# Side-chain swaps in a minibinder against a deazaflavin-dependent oxidoreductase

The target is a deazaflavin-dependent oxidoreductase of the nitroreductase family. Its site combines a largely hydrophobic N-terminal helix, a few strands and loops, and an arginine-bearing helical stretch nearer the C-terminus.

Target sequence: MLLDLWRRQVRWMYRTGRPNALARFLNGLSARQYAAGLAPAHWVTLEVPGRRSGRLLAVPLVVADHDGGRYLVSMLGERVNWVANVRAAGGRAVLRHGRPEPVRLVDVPVPDRPPILRRHLALAPGARPHVPVDRHAPEAEFARIAADLPVFRILPDPPA

The starting binder has 63 residues, forming two helices and a C-terminal loop.

Starting binder: MSFEEIQDIAEKYLEKELNENEKKLFDLLSRGASKEEIRKVLDKIIILYGLYNFVMGLSPYGA

The two are predicted to dock like this:
Amino acid sequence: MLLDLWRRQVRWMYRTGRPNALARFLNGLSARQYAAGLAPAHWVTLEVPGRRSGRLLAVPLVVADHDGGRYLVSMLGERVNWVANVRAAGGRAVLRHGRPEPVRLVDVPVPDRPPILRRHLALAPGARPHVPVDRHAPEAEFARIAADLPVFRILPDPPA
Amino acid sequence: MSFEEIQDIAEKYLEKELNENEKKLFDLLSRGASKEEIRKVLDKIIILYGLYNFVMGLSPYGA
């Protein structure tokens, strides 16, 4: 099936758990586009210092809304660079969609993740091939994989 | 109509079109249809696949 080909293509771009050269190129374009505000409001660029280099890294992400909260999700799991860099920064980062938004990113406990994961898959079609759960599945199916997929609540971090 | 609703409509339409044209291609091949008929369906599939990649890739593949 042609749709299975598309899913395999997306998984191939991240087959090591990290983006290949094509994925890095596309991420760079998207990060610039989202940071300039040339996208829907929930598509943002995360800016966080690289823990080894100190250089500011820019990552395109999709914000999931749920029950009045805003969240970031790693559908590729815990072992990705942006998650490691967020943790090294104590959860402090900037979200950019035209203007900078200083934030604190706070881990969501595993039992609270399933509805947020489901919402994220609805908002982020490009990420769907990475998870074995359909976006229309009951929350119980998301509970089965929730421990493997970090979720961060977005809280304001205004200057003191 | 929200952006999410528009995106969902486009996804469903393109998935339907890809599936239908894939079935048409296999039918033409099984019947030994002309190269011209086969090429027309292949060209349509190429365009539809490109549009699907574009639509689905507006959000990040790795997020």

Every structure and binding effect here is computed, and none is measured. Each trial makes one or more swaps in the parent, the best design up to that point.

## Trial 1: E4D/D8Q/L58V

In the binder's first helix, Glu4 pairs with target Arg119 and touches Leu123, while Asp8 pairs with target Arg135. Leu58, in the loop, rests on target Trp43 and hydrogen-bonds through its backbone to Tyr34. With E4D/D8Q/L58V, the binder is predicted to grip the target better, and this becomes the parent.

Asp4 moves to target Pro40 and the Ala41 backbone, Gln8 has no lasting partner, and Val58 settles on target Met13 and Leu26. That new hydrophobic seat may outweigh the lost salt bridges, but the swaps cannot be credited separately.

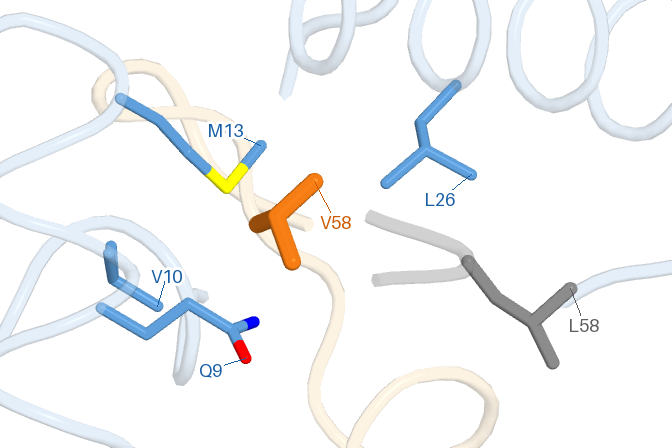
L58V near target Gln9, Val10, Met13 and Leu26, with the old binder laid onto the new pose, the old side chain gray, the new one orange and target residues blue. These views use one predicted model apiece and draw its polar contacts as dashes; the discussion ignores those that don't recur across predictions.

## Trial 2: Q7L

Binder Gln7, in the first helix, lies against target Pro40 and Trp43. Should Q7L be adopted, the target is expected to be held far more weakly, so the parent stays.

Leucine touches the same residues, leaving the drop unexplained by contacts. Perhaps this spot needs a polar tip.

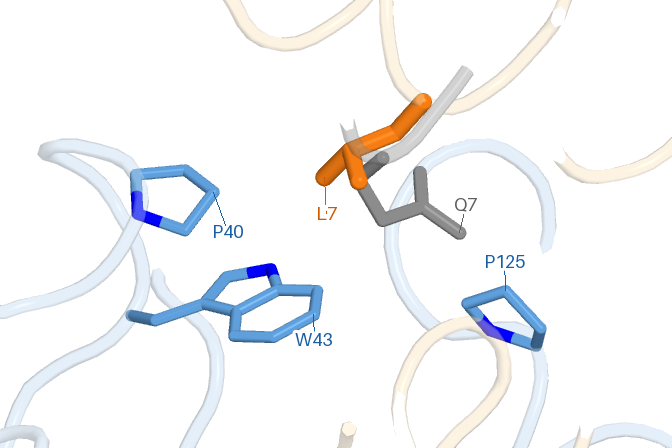
Q7L beside target Pro40, Trp43 and Pro125.

## Trial 3: E15Q/E22Q/V55E

Along the first helix, Glu15 touches target Leu3, and Glu22 lies on target Met1 and Leu2, hydrogen-bonding to their backbone. Val55, in the second helix, only grazes target Trp43. The predicted outcome of E15Q/E22Q/V55E is a steep decline, and the swaps are dropped.

No reliable placement of the binder emerges. Neutralizing Glu22 could weaken its hold on the target's N-terminus, and Glu55 could bring charge too near a hydrophobic surface, but neither idea is tested alone.

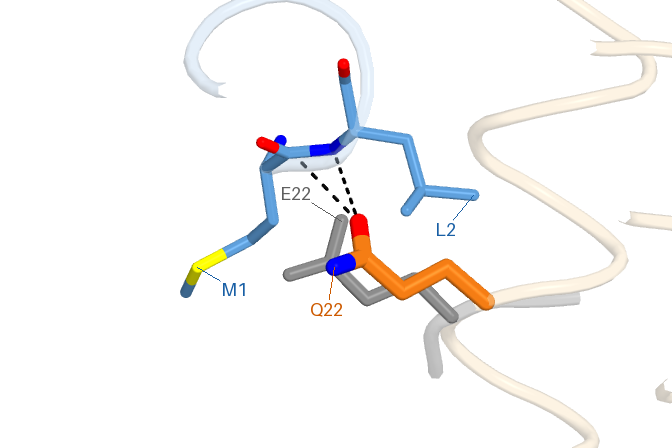
E22Q with target Met1 and Leu2.

## Trial 4: E15D/Y52L/V58F

Binder Glu15 touches target Leu3, Tyr52 in the second helix covers target Leu3 and Trp6, and Val58 sits on target Met13 and Leu26. Predicted binding with E15D/Y52L/V58F worsens sharply, and the parent stands.

Again the binding mode is too uncertain to read. Both this trial and the previous one alter Glu15, which is suggestive, although any of the swaps could be responsible.

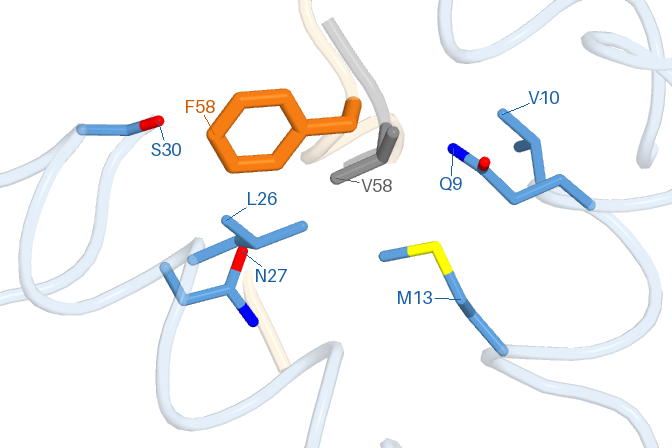
V58F among target Val10, Met13, Leu26 and Asn27.

## Trial 5: F3M

Phe3, near the start of the binder, lies along the target loop at Leu38, Ala39 and Pro40. Relative to the parent, F3M leaves the modelled association about the same, and it is not kept.

Methionine covers the same stretch, and binder Asp4 picks up a hydrogen bond to target His42. A flexible hydrophobic chain apparently serves as well as a ring here.

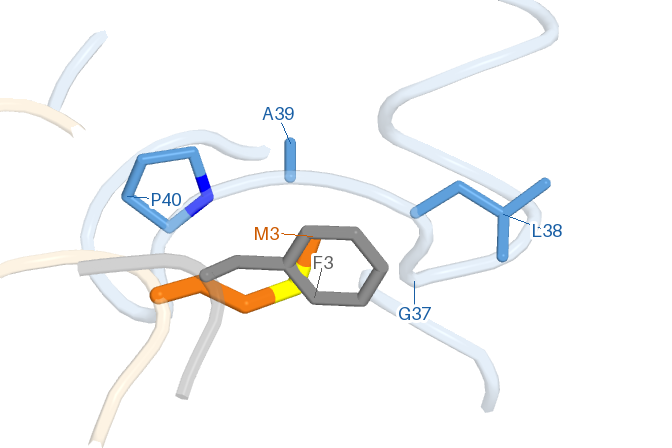
F3M along target Gly37, Leu38, Ala39 and Pro40.

## Trial 6: L18F

Leu18, in the first helix, meets target Leu2 and Leu3. Against the target, L18F makes for a worse binder in the prediction, so leucine stays.

The ring keeps only Leu2. Binder Tyr49 and Tyr52 also reach that residue, but binder Glu15 leaves target Leu3 and Glu11 loses its salt bridge to target Arg128. The extra bulk probably nudges the helix out of position.

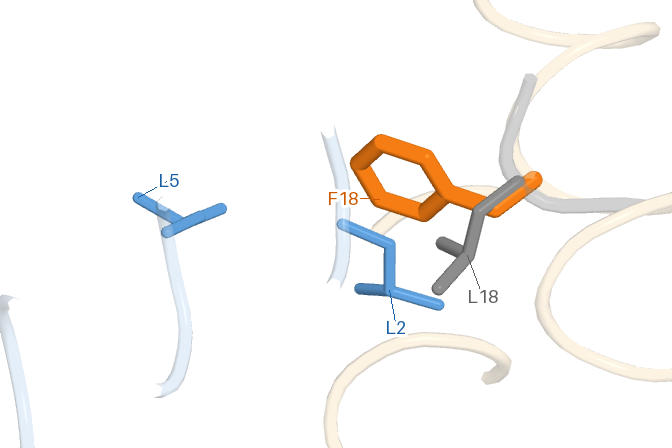
L18F near target Leu2 and Leu5, with the old binder laid onto the new pose.

## Trial 7: M56F

At the end of the second helix, Met56 spans target Trp6 and Pro125, and its backbone hydrogen-bonds to that of target Gly126. With M56F, the computed grip is much worse, and the parent is unchanged.

Phenylalanine keeps Pro125 and the backbone bond but loses Trp6, which now hydrogen-bonds to binder Asn53. A rigid ring seems unable to link the two sides of the site as methionine does.

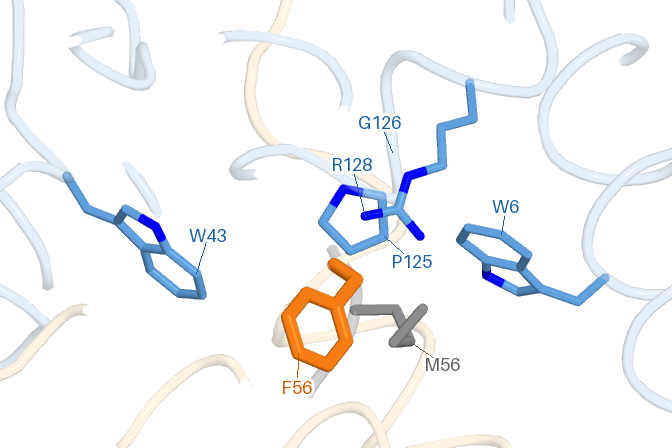
M56F among target Trp6, Trp43, Pro125, Gly126 and Arg128.

## Trial 8: M56V

The same Met56, lying between target Trp6 and Pro125, now becomes a small branched residue. With M56V in place, the target is predicted to be held far more weakly, so methionine remains.

Valine touches both residues, but the backbone bond to target Gly126 disappears. Each replacement thus gives up a different interaction, suggesting that methionine's length and flexibility let it satisfy them together.

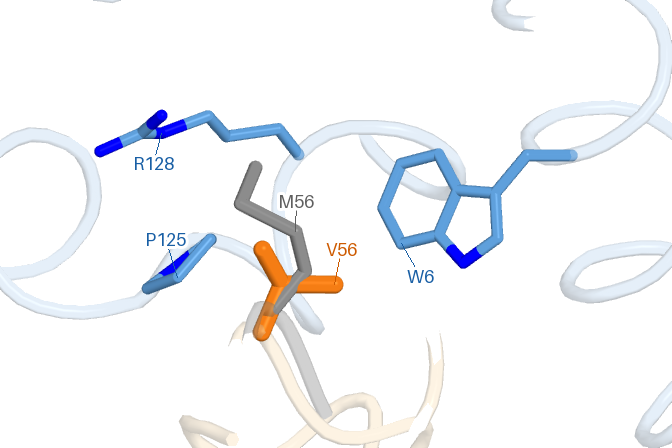
M56V with target Trp6, Pro125 and Arg128.

## Trial 9: V58F

Binder Val58 rests on target Met13 and Leu26, and this time it changes alone. The predicted outcome of V58F is an improvement, giving a new parent.

Phe58 reaches target Val10, Met13, Tyr14, Ala23, Leu26 and Asn27, while its backbone hydrogen-bonds to target His130. The ring appears to fill a largely hydrophobic pocket that valine only edges into. The decline in trial 4 therefore probably comes from E15D, Y52L or the combination.

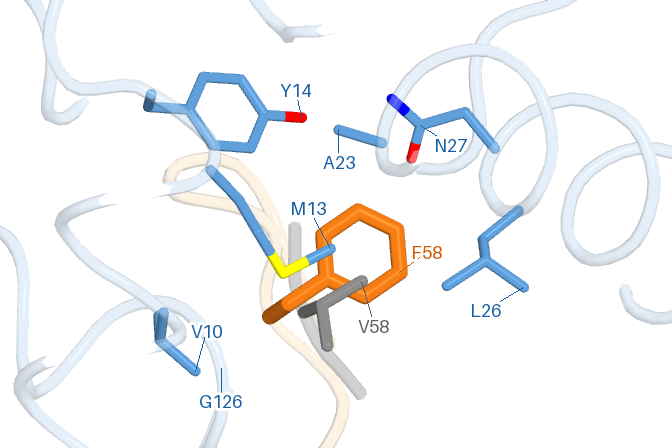
V58F among target Val10, Met13, Tyr14, Ala23, Leu26 and Asn27.

## Trial 10: E11V

Glu11, in the first helix, forms a salt bridge with target Arg128. Modelled binding with E11V worsens greatly, and the swap is discarded.

Valine makes no persistent contact with the target. Short and uncharged, it has little to offer an arginine, so the lost ion pair is the likely cause.

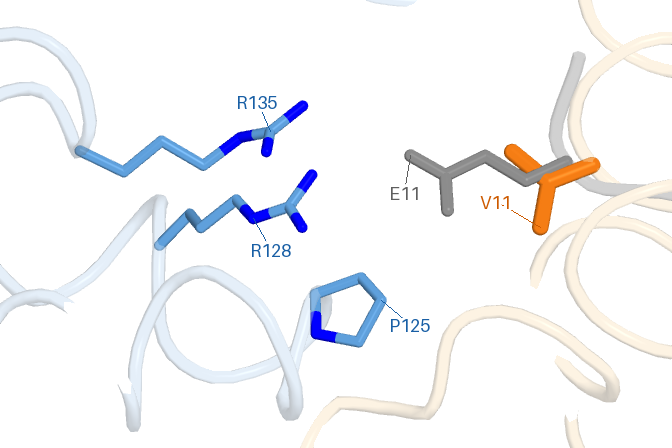
E11V facing target Pro125, Arg128 and Arg135.

## Trial 11: Y52M

Binder Tyr52 lays its ring against target Leu3 and Trp6. Relative to the parent, Y52M greatly weakens the predicted association, so tyrosine stays.

Methionine touches both residues, but neighboring binder Asn53 trades its hydrogen bond with target Gln9 for contact with Leu26. Tyrosine may seat the second helix in a way that a merely hydrophobic chain cannot.

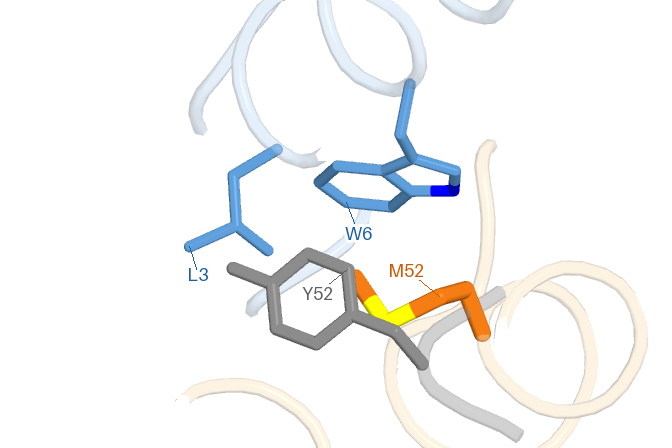
Y52M against target Leu3 and Trp6.

## Trial 12: N19I

Asn19, in the first helix, makes only glancing contact with target Leu3. N19I makes for a better binder in the prediction and is carried forward.

Isoleucine packs properly against Leu3, plausibly because a nonpolar surface suits that leucine better than an amide does. The start of the helix also adjusts: binder Phe3 moves from target Leu38 and Ala39 to His42 and Trp43, and Asp4 pairs with target Arg119. Those shifts may contribute.

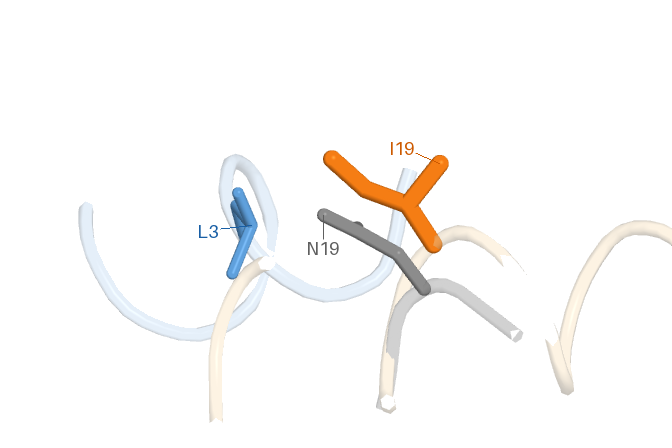
N19I beside target Leu3.

## Trial 13: F58M

Binder Phe58 occupies the pocket running from target Val10 and Tyr14 to Leu26 and Asn27. With F58M, the binder is expected to grip far worse, and the parent is retained.

Methionine holds only Leu26, the backbone bond to target His130 goes, and the binder shifts. Like valine, it seems to lack the broad surface this pocket takes.

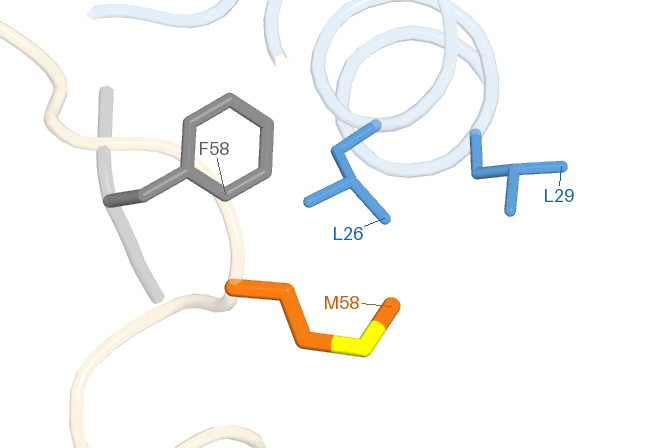
F58M near target Leu26 and Leu29, with the old binder laid onto the new pose.

## Trial 14: Y61I

In the parent, the binder's loop residue Tyr61 lies against target Val59, Leu61, Ser74 and Trp82, pairing backbone to backbone with target Val62. Should Y61I be adopted, the predicted hold becomes far weaker, so it is set aside.

Isoleucine ends up instead by target Tyr14, Leu76, Ala127 and His130. The binder moves, and its Asp4 loses target Arg119. The tyrosine probably pins the loop against the target's strands.

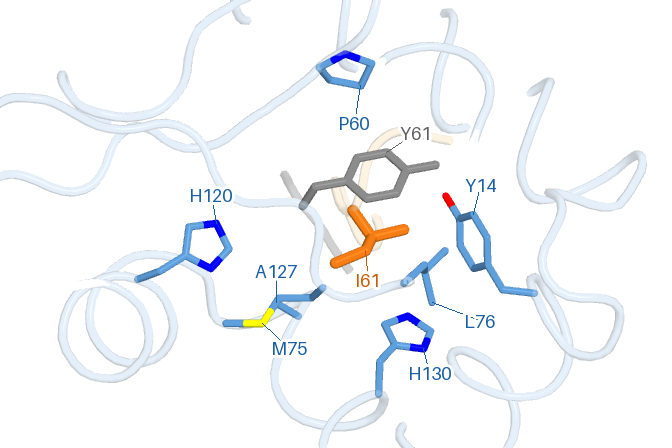
Y61I among target Tyr14, Leu76, Ala127 and His130.

## Trial 15: Y52F

Binder Tyr52, on target Leu3 and Trp6, now loses just its hydroxyl. The computed outcome of Y52F is a large decline, and the parent stands.

Phenylalanine keeps both contacts, while binder Phe3 and Asp4 slip back toward target Leu38 through Pro40, giving up the Arg119 salt bridge. Since methionine also fares badly, the hydroxyl may matter, but it has no evident target partner and the local contacts do not explain the loss.

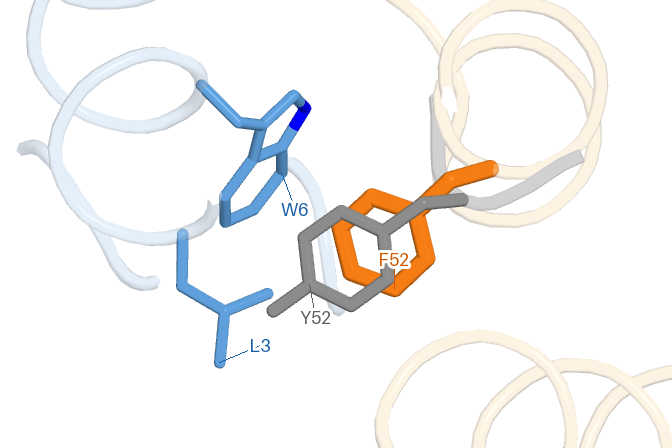
Y52F against target Leu3 and Trp6.

## Trial 16: Q7D

Binder Gln7 now hydrogen-bonds to the backbone of target Ala122 and touches Pro125. Predicted binding with Q7D worsens, and glutamine stays.

Aspartate has no stable contact, and binder Glu11 also loses target Pro125. It is shorter than glutamine and, like leucine, cannot donate a side-chain hydrogen bond, so both reach and a neutral amide may count.

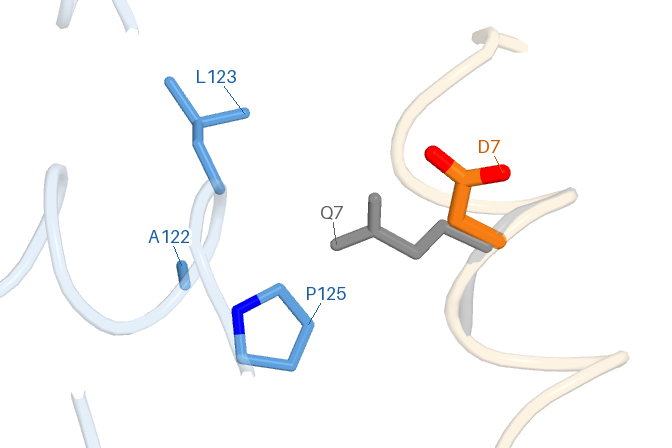
Q7D near target Ala122, Leu123 and Pro125.

## The best design and what the target favors

The best design comes from trial 12 and carries E4D/D8Q/N19I/L58F relative to the start. It is predicted to bind far better than the starting binder, with a confidently modelled interface.

Final binder: MSFDEIQQIAEKYLEKELIENEKKLFDLLSRGASKEEIRKVLDKIIILYGLYNFVMGFSPYGA

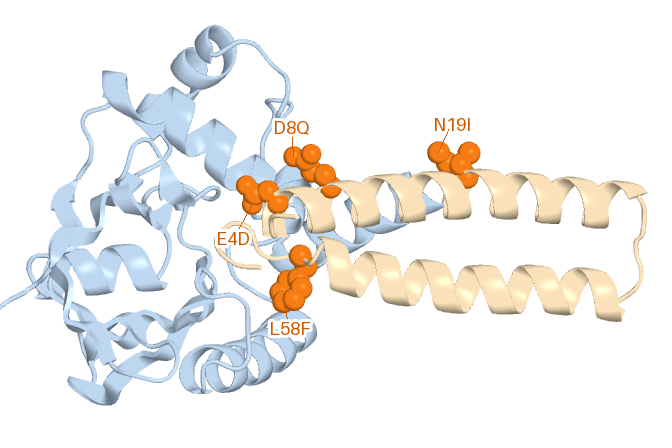
The final complex, with the target pale blue, the binder pale orange and the side chains that differ from the start as orange spheres.

The predictions favor a binder anchored by its loop, with Phe58 in the pocket around target Met13, Tyr14 and Leu26, and Tyr61 against the strands and target Trp82. Smaller aliphatic side chains do worse at both positions.

Along the target's N-terminal helix, they favor closely fitted packing: binder Leu18 and Ile19 on target Leu3, Tyr52 on Leu3 and Trp6, and a flexible Met56 linking Trp6 to Pro125. Hydrophobicity alone is not enough, since phenylalanine is disfavored at binder positions 18, 52 and 56, as are methionine at 52 and valine at 56. Binder position 3 appears more tolerant, accepting phenylalanine or methionine in the setting tested.

On the arginine-bearing side, the predictions favor an acidic Glu11 facing target Arg128 and Arg135, and the neutral amide of Gln7 by target Ala122. Valine at 11 and leucine or aspartate at 7 are best avoided. Binder Glu15 and Glu22 are reasonable to keep, though they change only alongside other swaps and their individual worth remains uncertain.